# Designing a minibinder against ribosomal protein uS15

The target, bacterial small ribosomal subunit protein uS15: MLKKEEKEQIIKLAQMHEKDTGSSGVQFLLLTAKINSLEDHVKKHKKDKQTQRTLLKLYAKRRKLRKYLIENYPEIYTKIRELL

The starting design, a 94-residue minibinder: SDENEELMKEEIRELRALLRKVERQERVAKRMLRALMEEEEEEDDDDDDDDEPSSFLQMQASKLIIKLMILDVIRKELEAELRAAEEILEIFRQ

Predicted starting complex, target first:
Amino acid sequence: MLKKEEKEQIIKLAQMHEKDTGSSGVQFLLLTAKINSLEDHVKKHKKDKQTQRTLLKLYAKRRKLRKYLIENYPEIYTKIRELL
Amino acid sequence: SDENEELMKEEIRELRALLRKVERQERVAKRMLRALMEEEEEEDDDDDDDDEPSSFLQMQASKLIIKLMILDVIRKELEAELRAAEEILEIFRQ
């Protein structure tokens, strides 16, 4: 889970690209952080089927958002990956 | 559960499909860049008019290089996500 200060740095960097007011890059980073946290949870709690289902929903959401970023804002995608 | 496992397999199939698209785009861009570099090997004229031909070719090559850098980042991310997804699939099977 990202700390508050890290979230604010990510939001600030993504907002420097004024044409992306939807903050798709910020959403992708926050989604990735949540996915990583749930993956760790599932590895420790292997029978938590509800968390497994939540993780599956987030995978699909990230896949769609990644396609959007690659098609529309590929340079933002690469800068976002440098912050991870 | 069988449902979670099947949904996870579908996610992996979608990741692999996207990875194949990225790899194809890399091959196409590499071919185009190679062709541009062969055009620049032999210089015929030197009109100080640096008008369209040389600047245009260099601009196209720069765009392809940037595209390849972006595709490399995307491919490496997809490969890492695929590895993580395969680990999670094994957990779902337990």
């Amino acid at each position: 889970m990202l700390k508050k200060e890290e979230k604010e740095q990510i939001i600030k960097l993504a907002q420097m690209h004024e044409k992306d007011t939807g903050s798709s890059g910020v959403q992708f980073l926050l989604l990735t952080a949540k996915i990583n946290s749930l993956e760790d949870h599932v590895k420790k709690h292997k029978k938590d089927k509800q968390t497994q289902r939540t993780l599956l929903k987030l995978y699909a959401k990230r896949r769609k958002l990644r396609k959007y970023l690659i098609e529309n804002y590929p340079e933002i995608y690469t800068k976002i990956r440098e912050l991870l | 559960s069988d449902e979670n496992e099947e949904l996870m397999k579908e996610e992996i199939r979608e990741l692999r499909a996207l990875l194949r698209k990225v790899e194809r785009q890399e091959r196409v861009a590499k071919r185009m860049l190679r062709a541009l570099m062969e055009e620049e090997e032999e210089e015929d004229d030197d009109d100080d008019d640096d008008d369209e031909p040389s600047s245009f070719l260099q601009m196209q090559a720069s765009k392809l290089i940037i595209k390849l850098m972006i595709l490399d980042v995307i491919r490496k991310e997809l490969e890492a996500e695929l590895r993580a997804a395969e680990e999670i699939l094994e957990i779902f099977r337990q």

The site was a largely helical, strongly basic surface of the target. The binder's first helix ran past target R53, L56, Y59 and R63. Its second helix stretched from target I70, P74 and Y77, past R62 and R66, to a patch around V42, K43 and K46.

All structures and binding changes here came from computational prediction, not from measurement. Each variant was built on and compared with the working design, the best one so far. Mutations always refer to the binder.

## The binder's acidic side chains and their neighbours

E3R+I74V+E81V left predicted binding about the same. Binder position 3 lost its salt bridge to target R53, and V81 only grazed target R62 and R66, where the glutamate had paired with both. The smaller V74 still lay against target I70 and Y77. These salt bridges appeared dispensable, and the starting design stayed in place.

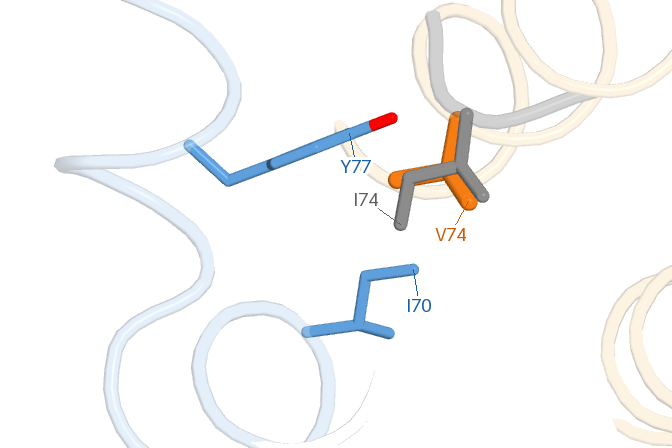
I74V beside target I70 and Y77, with the old side chain gray, the new one orange and target residues blue. Throughout, dashed lines are the polar contacts of just the one model drawn; the text counts only contacts that most of the models share.

E11I+E77S+E81Y+I91Y was a far poorer predicted binder. It could not be placed reliably on the target, so its new contacts were unknown. The replaced glutamates had paired with target R63, R81, R62 and R66, and binder I91 had rested against target V42, K43 and K46. Lost charge and added bulk were both plausible causes.

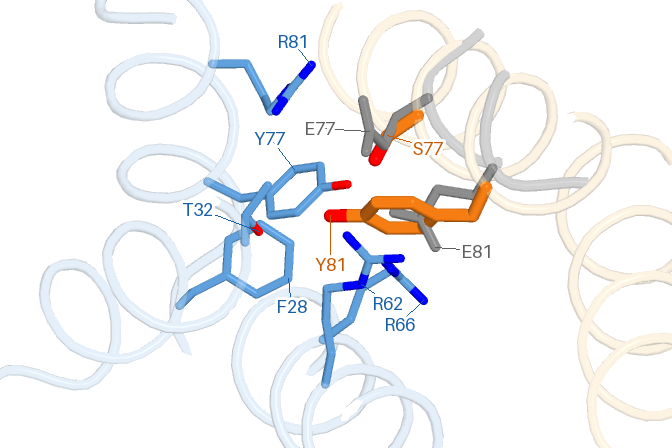
E81Y and E77S laid onto the earlier design's pose, near target R62, R66, Y77 and R81.

M8F+E81F+E87F was predicted to diminish binding sharply, again without a dependable docked structure. Binder M8 had fitted against target L56 and Y59, while binder E81 and E87 had faced basic side chains. Rigid rings may have been hard to accommodate, though no single phenylalanine could be blamed.

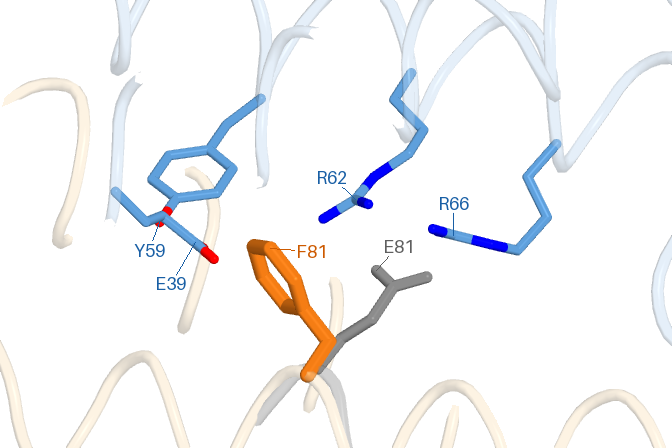
E81F laid onto the earlier design's pose, near target E39, Y59, R62 and R66.

## Along the second helix

F56L+K63R+E77D+I88M was a better predicted binder and became the working design. Binder I88 had touched target E39 and K43; the longer, flexible methionine also reached V42 and L55. Binder D77 kept the salt bridge to target R81 and added a hydrogen bond to target Y77, while binder positions 56 and 63 stayed clear of the interface. Elsewhere, binder E14 and K21 paired with target R63 and E71, and binder E87 let go of target K43. Either interface mutation, or both, could have supplied the gain.

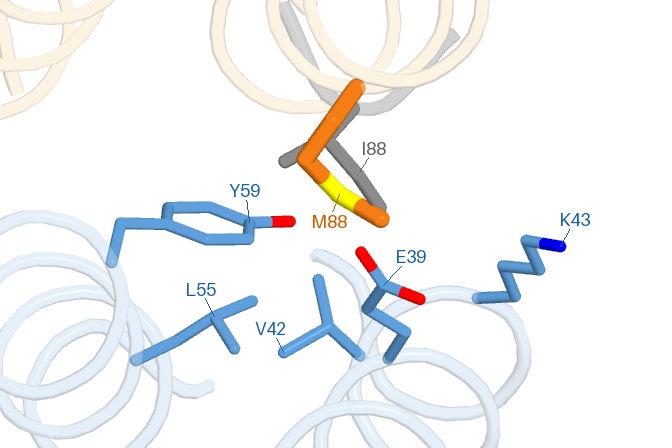
I88M among target E39, V42, K43, L55 and Y59.

With S1I+I70V+I74V+E81S, predicted binding hardly moved. Binder V70 lost target E75 but kept P74 and T78, V74 held its contacts, and I1 lay off the target. Binder S81 offered target R66 only a hydrogen bond, but binder D77 picked up a salt bridge to that arginine, perhaps compensating.

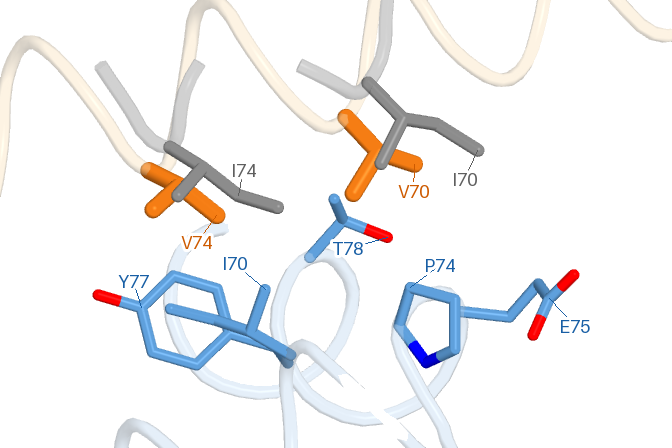
I70V and I74V facing target I70, P74, E75, Y77 and T78.

L18M+I70A+A85L also made little difference to predicted binding. Binder M18 added target R63 to its contact with K67, and L85 newly reached target Y59. Against that, A70 gave up target P74 and E75 and merely brushed T78, and the salt bridges from binder E14 and K21 disappeared. Gains and losses may have cancelled.

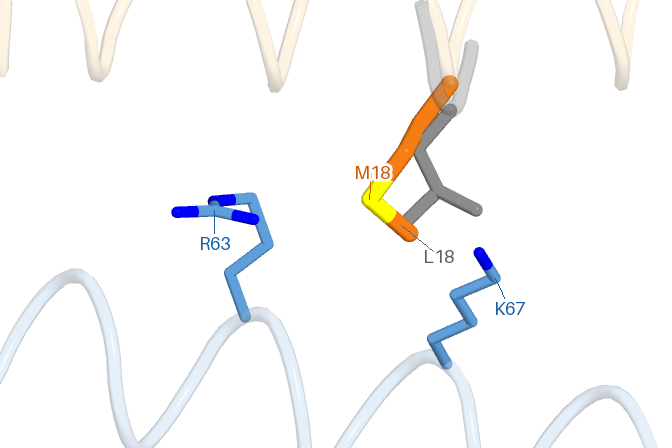
L18M next to target R63 and K67.

A35R+A84K+F92I was predicted to boost binding, and all three mutations were carried forward. The local contacts did not explain it: binder R35 was away from the target, K84 only skimmed target E39, and I92 kept target Q52 while losing L56. Farther off, binder E14 switched its salt bridge from target R63 to K67, binder L18 gained target R66, and binder I74 gained target P74. Removing the ring may have let the helices settle differently.

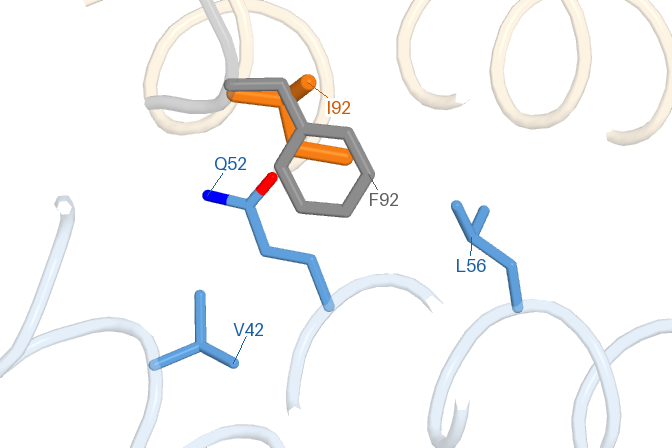
F92I near target V42, Q52 and L56.

## The basic stripe and the hydrophobic patches

E3K+E14R+I70V+E81D gave a poorer predicted binder. Binder K3 and R14 put positive charge beside target R53 and R63, replacing salt bridges to R53 and K67. The shorter D81 still paired with target R62 and R66 but no longer with R81. Binder V70 shifted to target T78, and binder I74 lost target P74 and T78. Repulsion was a likely contributor, especially at position 14, since an arginine at position 3 had been tolerated.

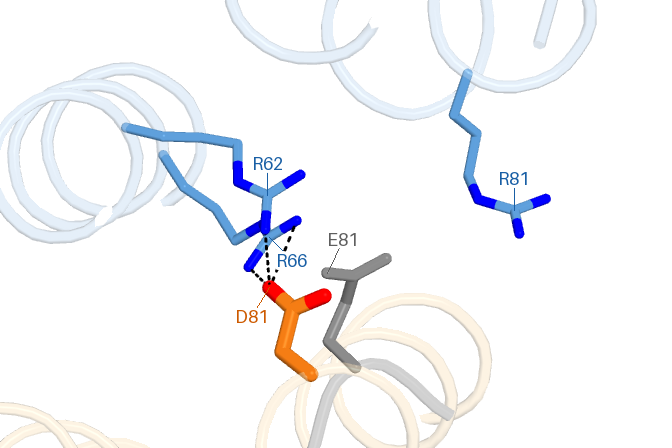
E81D with target R62, R66 and R81.

Predicted binding was diminished by S54E+I74V+M88I. Binder position 54 was outside the interface before and after. V74 lost target P74 and T78, and the restored isoleucine at 88 touched target L55 without reaching E39 or V42. Because I74V had appeared in neutral variants, suspicion fell mainly on the loss of methionine's reach, although that mutation was not tested alone.

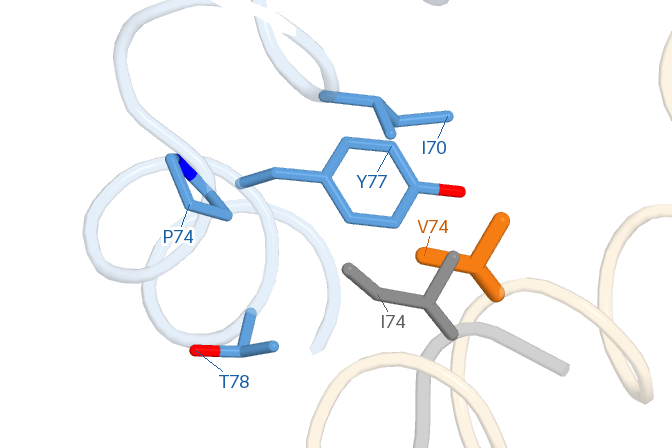
I74V against target I70, P74, Y77 and T78.

E14Q+K21S+I65K+I66R was neither a better nor a poorer predicted binder. Binder Q14 still leaned on target R63 but lost the salt bridge to K67, and S21 could not pair with target E71 as the lysine had. Binder positions 65 and 66 remained off the interface. These exposed ion pairs probably contributed little, as is common where water competes for the charges.

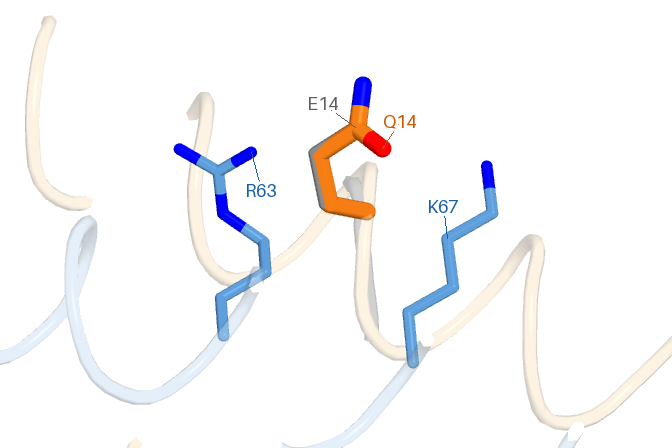
E14Q alongside target R63 and K67.

N4Q+I74V+E81N kept predicted binding roughly level. Binder Q4 retained target L56 and the hydrogen bond to the K49 backbone, but lost the one to Q52. V74 touched only target I70, and N81 traded its salt bridges for a hydrogen bond to target R66. Binder E10 and E11 formed new pairs with target R63 and R66, suggesting that neighbouring acids could cover for one another.

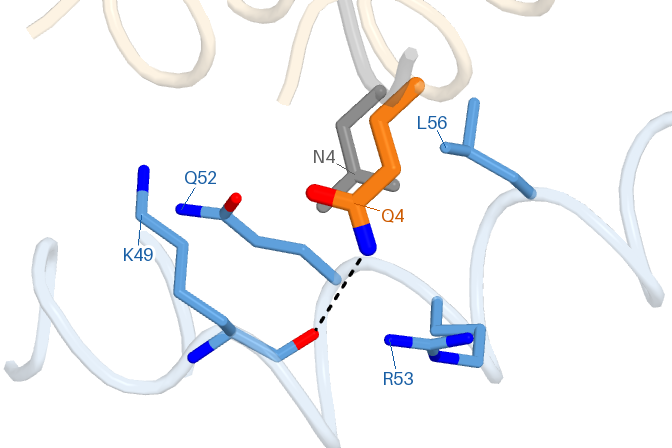
N4Q among target K49, Q52, R53 and L56.

E10M+V73P+D77E+E81Y was a poorer predicted binder. Binder E77 reproduced the aspartate's contacts, and M10 withdrew from a marginal contact with target R63. P73 loosened the hold on target T78, and proline, lacking a backbone NH, may have distorted the helix. Binder Y81 lay against target R62 and R66 with no charge to offer them. Every variant with a ring at 81 had fared badly, though always with other mutations present.

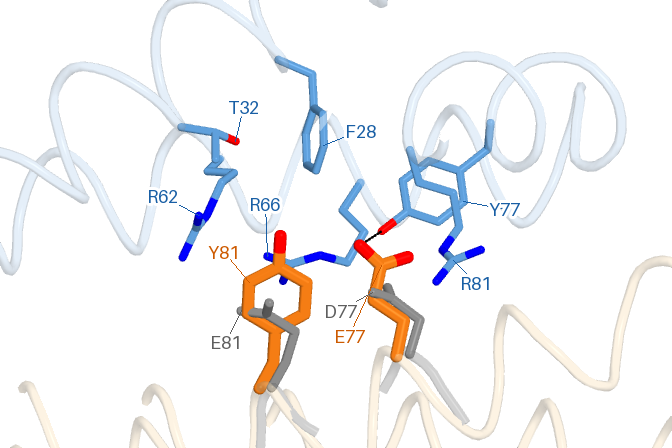
E81Y and D77E near target R62, R66, Y77 and R81.

## The chain ends and the first helix

L78K+K84F+I92V+Q94E was predicted to diminish binding severely, and no trustworthy complex emerged. Binder L78 had covered target I70, K84 had sat near target E39, and I92 and Q94 had touched target Q52 and K46. A lysine in the hydrophobic contact at 78, close to the target's arginines, was a plausible liability, but no new contacts were available to check this.

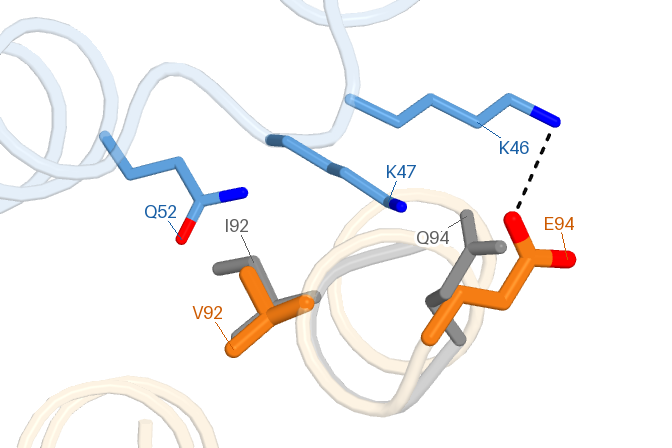
I92V and Q94E near target K46, K47 and Q52.

E3P+L7A+E14Q had no clear effect on predicted binding. Binder P3 dropped the salt bridge to target R53, and A7 still touched target L56 despite its small size. Q14 stayed against target R63 and replaced the salt bridge to K67 with a hydrogen bond. The beginning of this helix seemed forgiving, and proline is generally easier to accept in a helix's first turn.

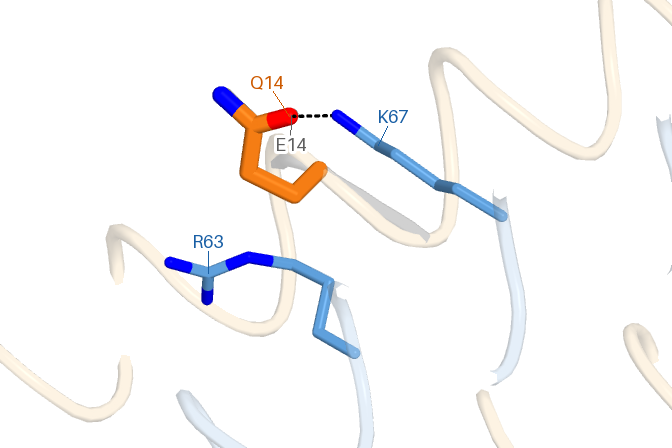
E14Q beside target R63 and K67.

M8L+D77Y+I92Q was a comparable predicted binder to the working design. Binder L8 met target L56 and Y59 as methionine had, while Q92 made only faint contact with target K49 and Q52. The new tyrosine lay against target R81 but lost the aspartate's salt bridge and hydrogen bond, and binder N4 lost its hydrogen bonds too. New pairs from binder E11 to target R62 and R66 may have offset this.

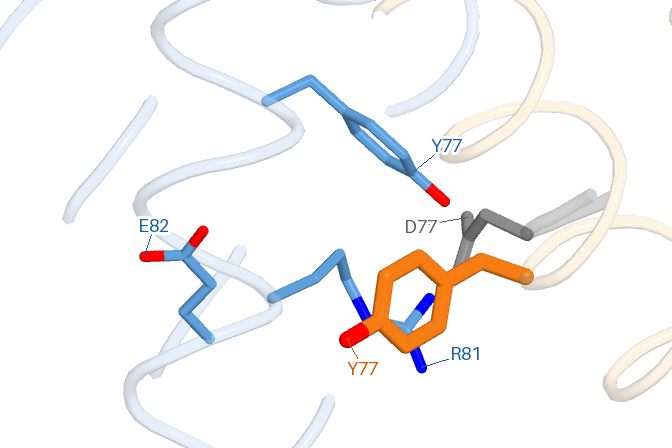
D77Y near target Y77, R81 and E82.

For E3K+E11Q+I74F, the result was a poorer predicted binder. Binder K3 lost target R53, and Q11 kept target Y59 but reduced the R63 salt bridge to a hydrogen bond. The bulky F74 gained target R66 and lost T78, while binder L18 and L78 came away from target R66 and I70. The ring may have crowded its neighbours, and the missing charge at 11 could also have mattered.

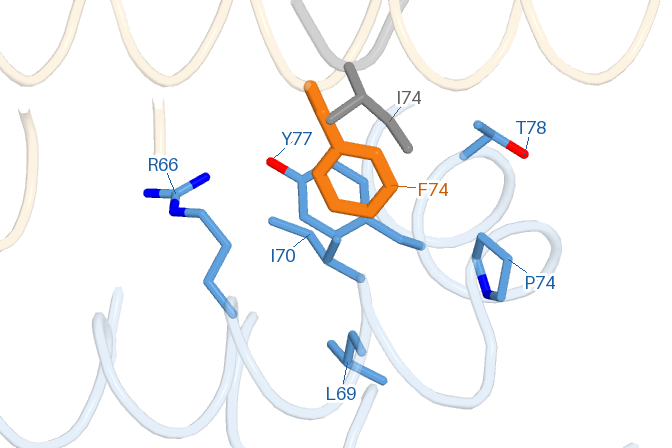
I74F among target R66, L69, I70, P74, Y77 and T78.

E14S+E81A+I92V left predicted binding essentially unchanged. Binder S14 kept target R63 but not K67, A81 gave up its salt bridges, and V92 scarcely reached target Q52. Binder E11 again paired with target R66, and binder K84 with target E39. This suggested that I92V alone had not caused the large decline in the variant containing L78K.

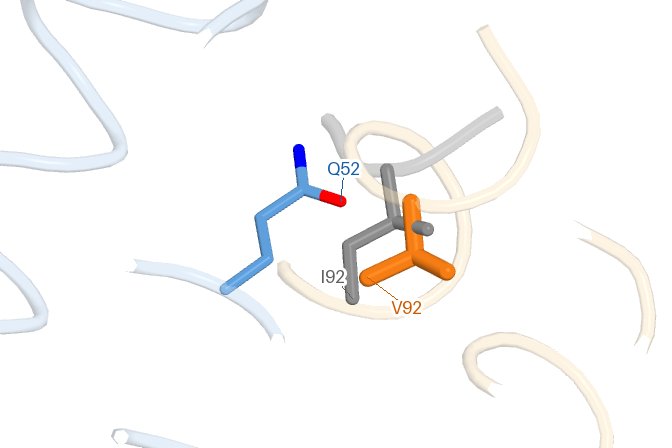
I92V facing target Q52.

## Positions facing target P74 and K46

I74E+D77N+I91E was a much poorer predicted binder. Binder E74 formed a hydrogen bond to target Y77 and a salt bridge to R81, but abandoned target I70, P74 and T78. N77 exchanged its salt bridge for a hydrogen bond to the target R81 backbone, and E91 kept target K46 while losing K43. Even on this basic target, acids were apparently poor substitutes for well-seated hydrophobic side chains.

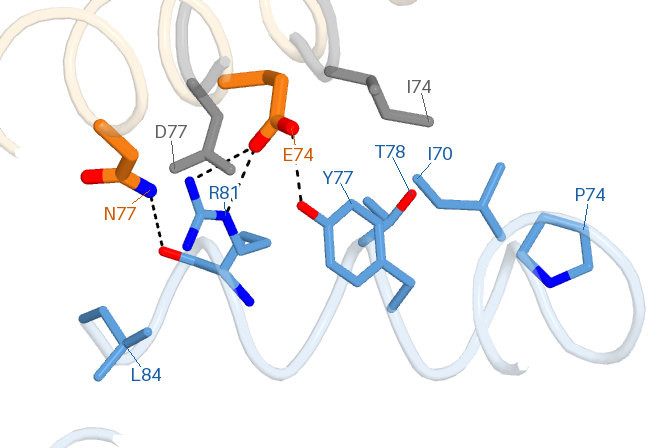
I74E and D77N near target I70, P74, Y77, T78 and R81.

I70N+K84Y+I91V+Q94R was predicted to diminish binding. Binder N70 gained a hydrogen bond to target T78 but left P74, and Y84 made no lasting contact. The shorter V91 lost target K43, while R94 brought positive charge close to target K46. Binder L78 also lost target I70. Thinner hydrophobic contact and repulsion could both have contributed.

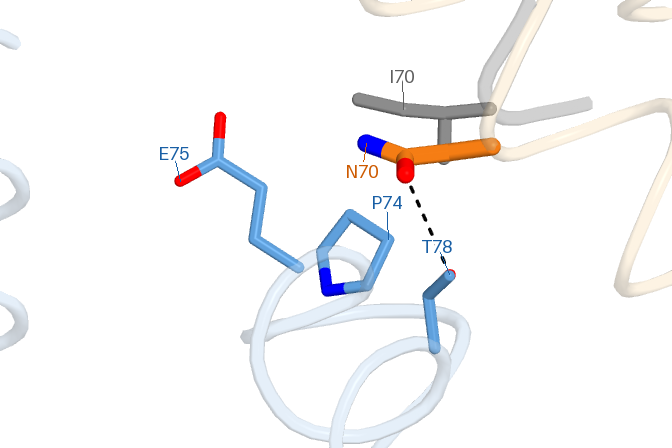
I70N beside target P74, E75 and T78.

## The whole interface

The best design carried F56L+K63R+E77D+I88M together with A35R+A84K+F92I. It was a better predicted binder than the start, and its interface was modelled with confidence.

Its sequence: SDENEELMKEEIRELRALLRKVERQERVAKRMLRRLMEEEEEEDDDDDDDDEPSSLLQMQASRLIIKLMILDVIRKDLEAELRKAEEMLEIIRQ

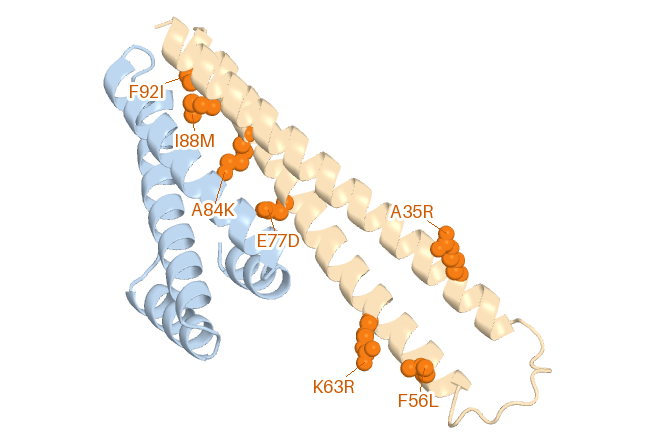
The final complex, with the target pale blue, the binder pale orange and side chains that differ from the start as orange spheres.

The predictions favored aliphatic side chains at both ends of the second helix's contact surface, though mutations always came in groups and each assignment remained an inference. At one end, binder I74 and L78 covered the patch around target I70, with valine usually tolerated at 74. At the other, methionine at 88 reached target V42 and L55, and isoleucine at 91 lay along the nonpolar stems of target K43 and K46. On the first helix, methionine or leucine at 8 suited target L56 and Y59.

Between the patches, the predictions favored keeping glutamate at binder position 11, facing target R63 and able to reach R62 and R66. Salt bridges from binder positions 3, 14, 21, 77 and 81 were each expendable in some variant, and position 81 accepted small neutral residues.

The features to avoid, as far as the predictions showed, were charges at binder positions 74, 78 and 91, rings at 74, 81 and 84, proline within the second helix, and positive side chains at 14 or 94, close to the target's own arginines and lysines.